Interviewer: The target is a PemK-like protein from Candidatus Wolfebacteria.

Target sequence: MSESAGTNTLGHLTKGNVIFWSGFEFYETGEKKDSLFLILTDVQNNCVLAIRATTKTEYFEKPSKIVKEFLLIQKGEEVVLPRKCVIDLNRIRELSVKKLKESWGKEIKKAGSVSDKTIHAIDKLVNSSKTIRRDWMRWILNSA

Starting nanobody, numbered sequentially like the target: EVQLVESGGGLVQAGGSLRLSCVASGILIEIDMMAWYRQPPGNERDWVATIILRWTDYADSVKGRFTVSRDNAKNTLYLQMNSLEPEDTATYYCWDVTNKIWGQGTLVTVSS

Structure prediction before any mutation:
């Protein structure tokens, strides 16, 4: 019998779920931002892979000689991601389940999930990616 | 049975204000991601506002005029709408994003 949100966290950490992280701290800058993370995998080795949805989309919409691997989500395509945003496949992060459990119900909460259409679009991009680690690629594509 | 029931809609003159309520029953919405949408006559539903924990966000067309809030003791989501214009005329829906539950809607008509 589970008594805390932390003991139920694994049920919320499945591919396609979106978590809200209040005050997520960027390692490089120390900046804190309220953030929505798309979970890309099931749990393996006490971790999941995730990407923060960014509303700074201008870079991704400009022509570029550099190959950019991303999914643009237009306003209205996903109710859990209400603004136009980008899922940048160059910014995949490993998130510790231990850390997520420690903050669950406080700073971290399930926001909802994206549609199957969005999951399939991500899988297509991952399958053709030139930049994602091969072990991460297999992990993402083998997650339900 | 889980339900979200909106109220507070009606006819208001341009420049006026309304406060919409969305009362939840059968679930607690305290820590859910909640949103308001609106459907103008003959159009699709448009996102208006979102709240999760203490974070709020708004569509550009309503920012500065509308405020989303929540009263956890009453298990109720609110939308305070100020400086209303005819283009705000729509059926307003609350949406529990976390649990994927729509309310039935409340009509707001803004007349000049």
């Amino acid at each position: 019998m589970s008594e805390s949100a932390g003991t139920n966290t694994l049920g919320h950490l499945t591919k396609g779920n979106v978590i809200f992280w209040s005050g997520f701290e960027f390692y490089e800058t120390g900046e804190k931002k309220d953030s929505l993370f798309l979970i890309l995998t099931d749990v393996q080795n006490n971790c999941v892979l995730a990407i923060r949805a960014t509303t700074k989309t201008e870079y991704f919409e400009k022509p570029s000689k550099i190959v950019k691997e991303f999914l643009l989500i237009q306003k209205g395509e996903e109710v859990v991601l209400p603004r136009k945003c980008v899922i940048d496949l160059n910014r995949i992060r490993e998130l510790s389940v231990k850390k997520l459990k420690e903050s669950w119900g406080k700073e971290i909460k399930k926001a909802g999930s994206v549609s199957d259409k969005t999951i399939h679009a991500i899988d297509k991009l991952v399958n053709s990616s030139k930049t994602i680690r091969r072990d991460w690629m297999r992990w993402i594509l083998n997650s339900a | 049975e889980v339900q979200l029931v909106e109220s507070g809609g009606g006819l208001v003159q341009a420049g006026g204000s309304l406060r919409l309520s969305c009362v939840a029953s059968g679930i607690l919405i305290e820590i859910d991601m909640m949103a308001w949408y609106r459907q103008p006559p003959g159009n699709e539903r448009d996102w208006v506002a979102t709240i999760i924990l203490r974070w709020t966000d708004y569509a550009d067309s309503v920012k500065g005029r509308f405020t989303v809030s929540r009263d956890n003791a009453k298990n109720t989501l609110y939308l305070q709408m100020n400086s209303l214009e005819p283009e705000d005329t729509a059926t307003y829906y609350c949406w529990d994003v976390t649990n994927k539950i729509w309310g039935q809607g409340t009509l707001v008509t803004v007349s000049s």

Designer: Every structure, gain, loss and neutral effect here is computed rather than measured.

Interviewer: The first round pairs M33L in the binder's CDR1 with L53V in CDR2. What happens?

Designer: Predicted binding is much weaker, so the starting design remains the current lead. M33 rests against target V80 and A111, and L53 against target F20. The variant has no reliable placement. Shorter, branched replacements may fit this hydrophobic surface poorly, but neither edit is tested alone.

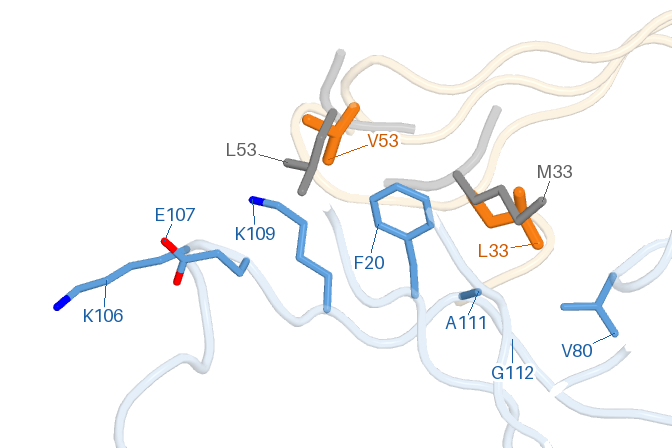
L53V and M33L near target F20, V80 and A111, with old side chains gray, new ones orange and target residues blue. Only one of the repeated predictions is pictured each time, with dashes for its possible hydrogen bonds; the text follows the consensus of the predictions, so the two can differ.

Interviewer: What about I31P in CDR1?

Designer: It badly underperforms in silico and is dropped. I31 leans on target K109, and with proline no convincing complex emerges. Proline restricts the backbone, which this version of the binder may not accommodate.

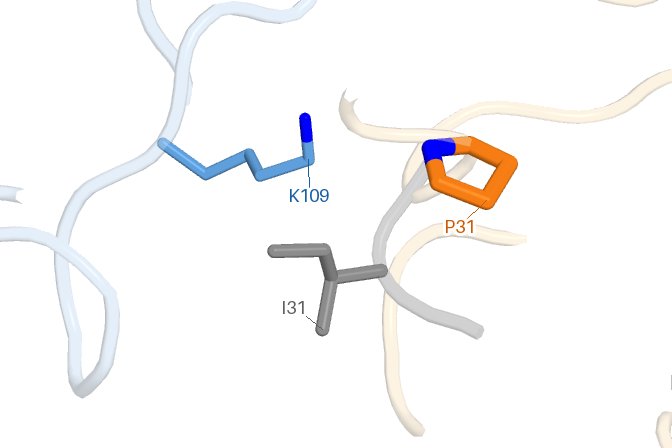
I31P overlaid on the earlier pose, beside target K109.

Interviewer: And D57E in CDR2?

Designer: Predicted binding is about the same, so D57 stays. The longer glutamate keeps the salt bridge to target R83 and adds one to K75. Binder T50 and W55 gain contacts around target P82, while binder W95 loses target V79. An extra salt bridge need not bring a net gain.

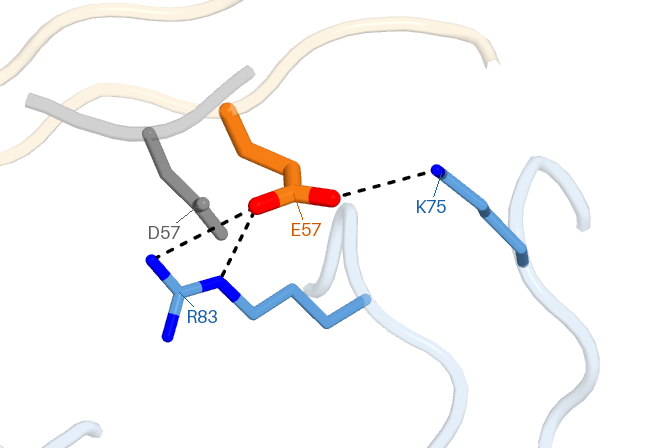
D57E with target K75 and R83.

Interviewer: Next come W55F and Y58I, both in CDR2.

Designer: The pair is expected to hurt and is discarded. Phenylalanine still meets target F20 and D34, and position 58 keeps its backbone hydrogen bond to target R83. Binder D46 gains a salt bridge to target K75, while binder V97 loses target V79. These shifts don't clearly explain the decline.

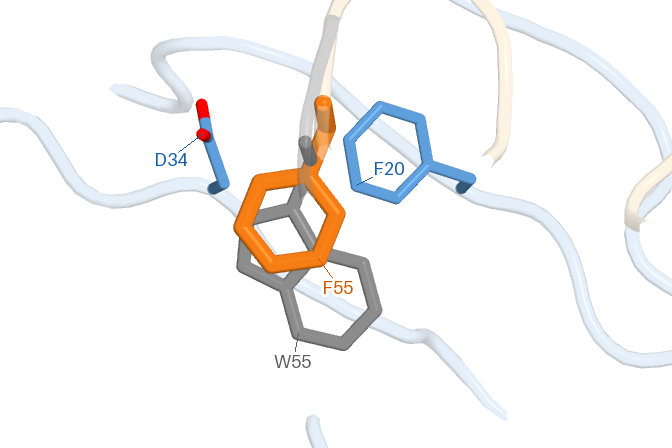
W55F beside target F20 and D34.

Interviewer: How does D32H in CDR1 fare?

Designer: Predicted binding is far weaker, and the current lead stands. D32 has no lasting contact with the target, yet the variant cannot be placed reliably. The contacts offer no explanation.

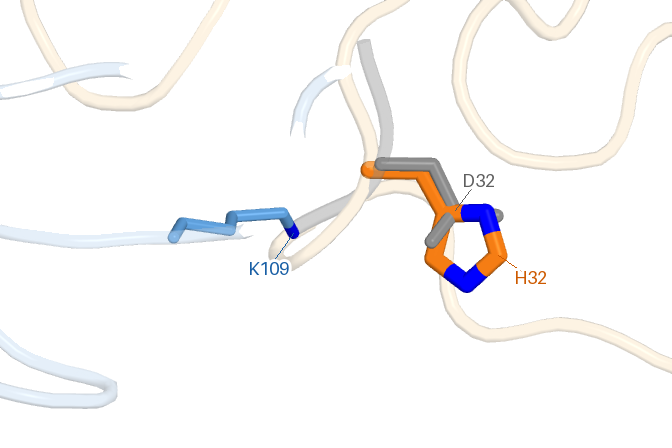
D32H near target K109.

Interviewer: What about D32N, I52S, L53I and T98G together?

Designer: They underperform heavily in silico, and none is kept. In the current lead, I52 and L53 cover target F20, I52 also touches target A111, and T98 in CDR3 hydrogen-bonds to A111's backbone. The variant has no dependable pose. Serine's smaller hydrophobic surface or glycine's flexibility could contribute.

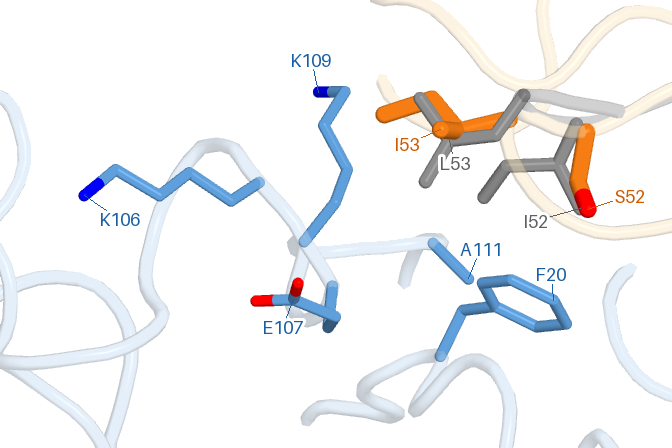
L53I and I52S overlaid on the earlier pose, near target F20 and A111.

Interviewer: And I52L with V97D?

Designer: These are expected to hurt greatly, so both are dropped. I52 contacts target F20 and A111, while V97 in CDR3 nestles against target V79 and V80. No clear binding mode remains. Burying a charge beside those valines is plausibly costly, though leucine's shape may matter too.

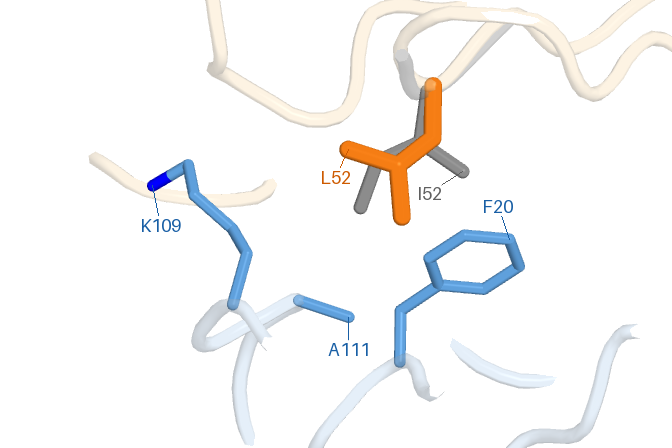
I52L overlaid on the earlier pose, with target F20, K109 and A111.

Interviewer: The next round combines L53M, W55S, Y58Q and K100R.

Designer: Predicted binding is stronger, and all four enter the current lead. Flexible M53 keeps target F20 and also reaches E107 and K109. S55 still touches target F20 and D34, and now hydrogen-bonds to D34, a natural partner for a hydroxyl. Q58 preserves the backbone bond to target R83, and R100 in CDR3 the bond to target S113. Binder T98 also settles against target A111. No single edit can take the credit.

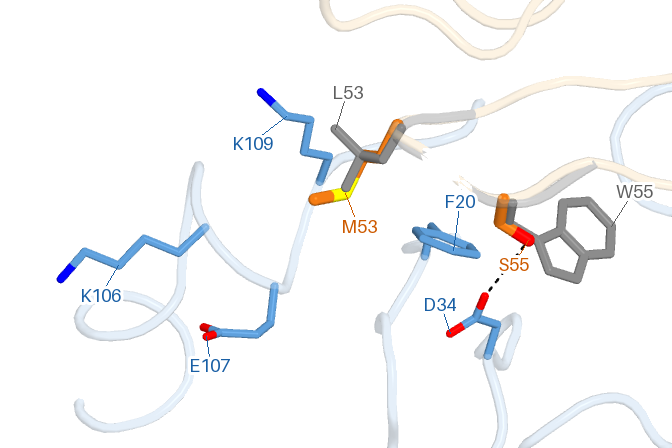
L53M and W55S with target F20, D34, E107 and K109.

Interviewer: What do I31P and D32H do on this background?

Designer: They are roughly neutral in silico and aren't adopted. P31 only grazes target K109 and K110, and position 32 still has no steady partner. Binder E30 gains a salt bridge to K109, while binder M33 loses target V80. Each edit alone is very damaging in the starting design, so context appears to matter.

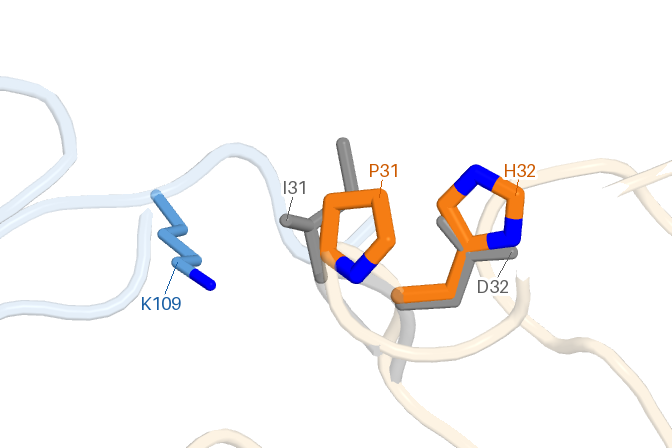
I31P and D32H near target K109.

Interviewer: And I29L, also in CDR1?

Designer: It underperforms in silico, so I29 stays. Neither side chain steadily touches the target, but the binder's framework Y37 loses target V79. An indirect effect through loop shape is possible.

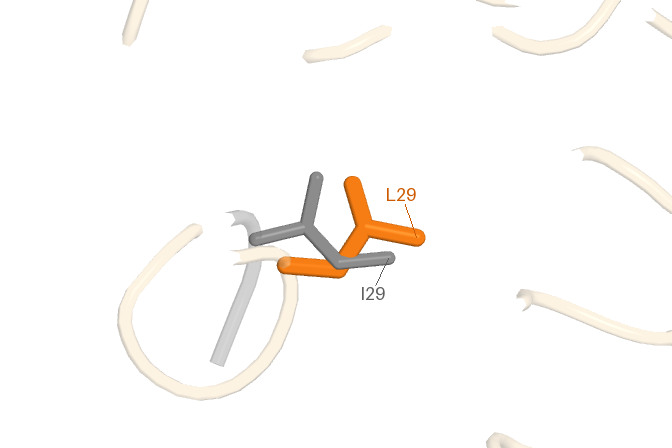
I29L, with no target residue close enough to draw.

Interviewer: What does T98D do?

Designer: It makes predicted binding much weaker and is rejected. T98 lies against target A111 and hydrogen-bonds to its backbone, whereas the aspartate variant finds no trustworthy pose. Aspartate adds charge and lacks threonine's methyl and hydroxyl donor, which probably suits this site poorly.

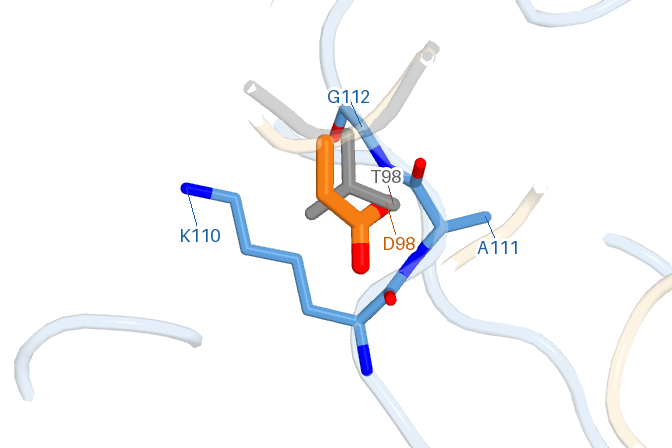
T98D overlaid on the earlier pose, beside target K110, A111 and G112.

Interviewer: Next are M33I, I52Q, S55Y and D57E.

Designer: The set is expected to hurt severely, leaving the current lead unchanged. The original residues contact target V80, A111, F20, D34 and R83, and the variant's placement is uncertain. D57E alone is neutral in the starting design, so suspicion falls on branching at 33, polarity at 52 or losing serine's hydrogen bond at 55.

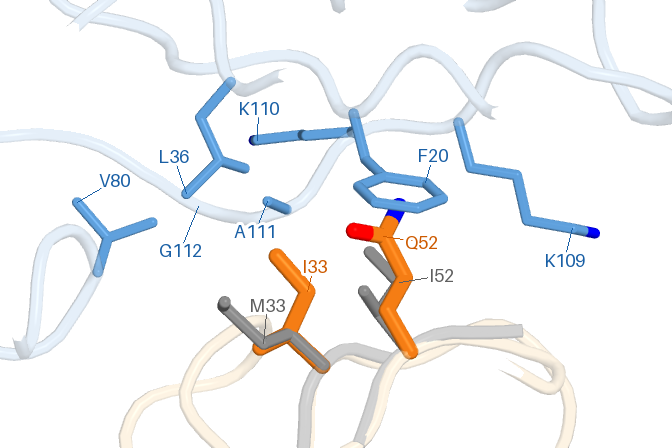
M33I and I52Q overlaid on the earlier pose, near target F20, V80 and A111.

Interviewer: How about M33I, I52F, D57Y and V97L?

Designer: Predicted binding is far weaker, and none carries forward. No credible complex emerges. Positions 33, 52 and 97 stay hydrophobic but may have the wrong shapes for target F20, V79, V80 and A111. Tyrosine also cannot reproduce D57's salt bridge to target R83. These effects can't be separated.

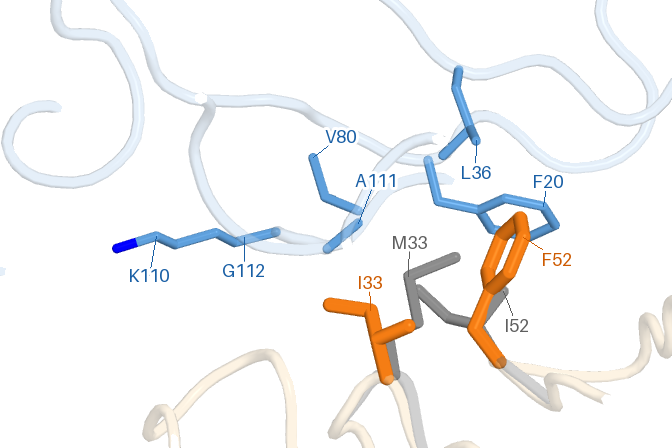
I52F and M33I overlaid on the earlier pose, near target F20, V80 and A111.

Interviewer: What happens with W95S in CDR3?

Designer: It outperforms the current lead in silico and is kept. W95 touches target V79. Serine has no steady target contact, but the binder's framework W102 now meets V79. Removing one bulky ring may let another fit better.

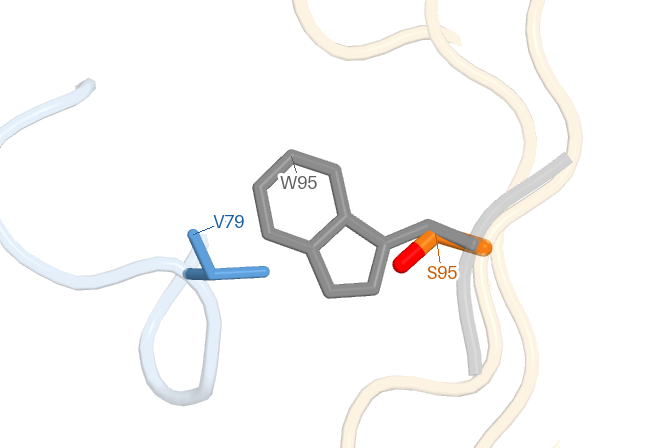
W95S near target V79.

Interviewer: And I31P with Q58R?

Designer: The pair is expected to help, and both join the current lead. Proline gives up most of isoleucine's contact with target K109, while binder E30 again forms a salt bridge to that lysine. R58 retains the backbone bond to target R83. The new bridge may contribute, but it also appears in the neutral I31P and D32H round, so it cannot simply take the credit.

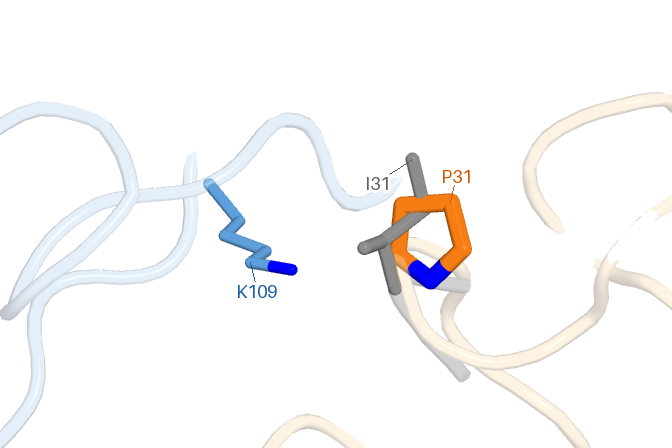
I31P beside target K109.

Interviewer: Which design is best overall?

Designer: The one carrying I31P, L53M, W55S, Y58R, W95S and K100R. Its predicted binding is far stronger than the start's, and its interface is modelled with confidence.

Final sequence: EVQLVESGGGLVQAGGSLRLSCVASGILIEPDMMAWYRQPPGNERDWVATIIMRSTDRADSVKGRFTVSRDNAKNTLYLQMNSLEPEDTATYYCSDVTNRIWGQGTLVTVSS

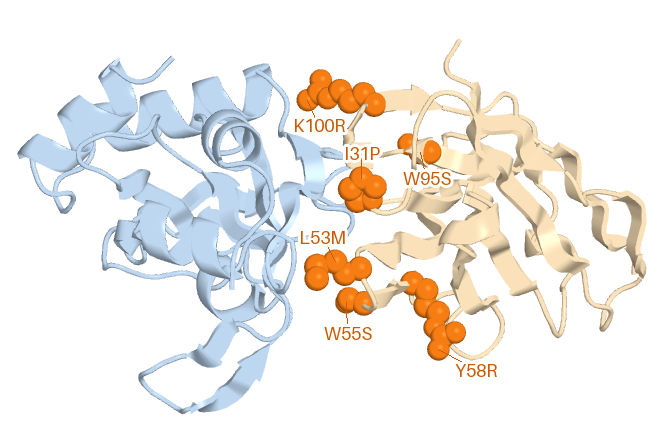
The final complex, with the target pale blue, the binder pale orange and side chains that differ from the start as orange spheres.

Interviewer: What does this target want from a binder?

Designer: The predictions favor a closely fitted hydrophobic center. Binder M33, I52 and M53 cover target A111 and F20, while binder Y37, V97 and W102 gather at target V79, with a small residue at 95. Binder W47 lies against target P82 and R83.

Around that center, they favor hydrogen bonds from binder T98 to target A111, S55 to D34 and R100 to S113. Acidic binder residues meet the target's positive charges: E30 with K109, D46 with K75, and D57 and D60 with R83. Position 58 bonds through its backbone with every side chain tried.

They disfavor T98D and I29L and, with less certainty because the edits come in groups, charge at 97 or reshaping 33 and 52. Proline at 31 and histidine at 32 depend on the surrounding sequence and need reassessing whenever it changes.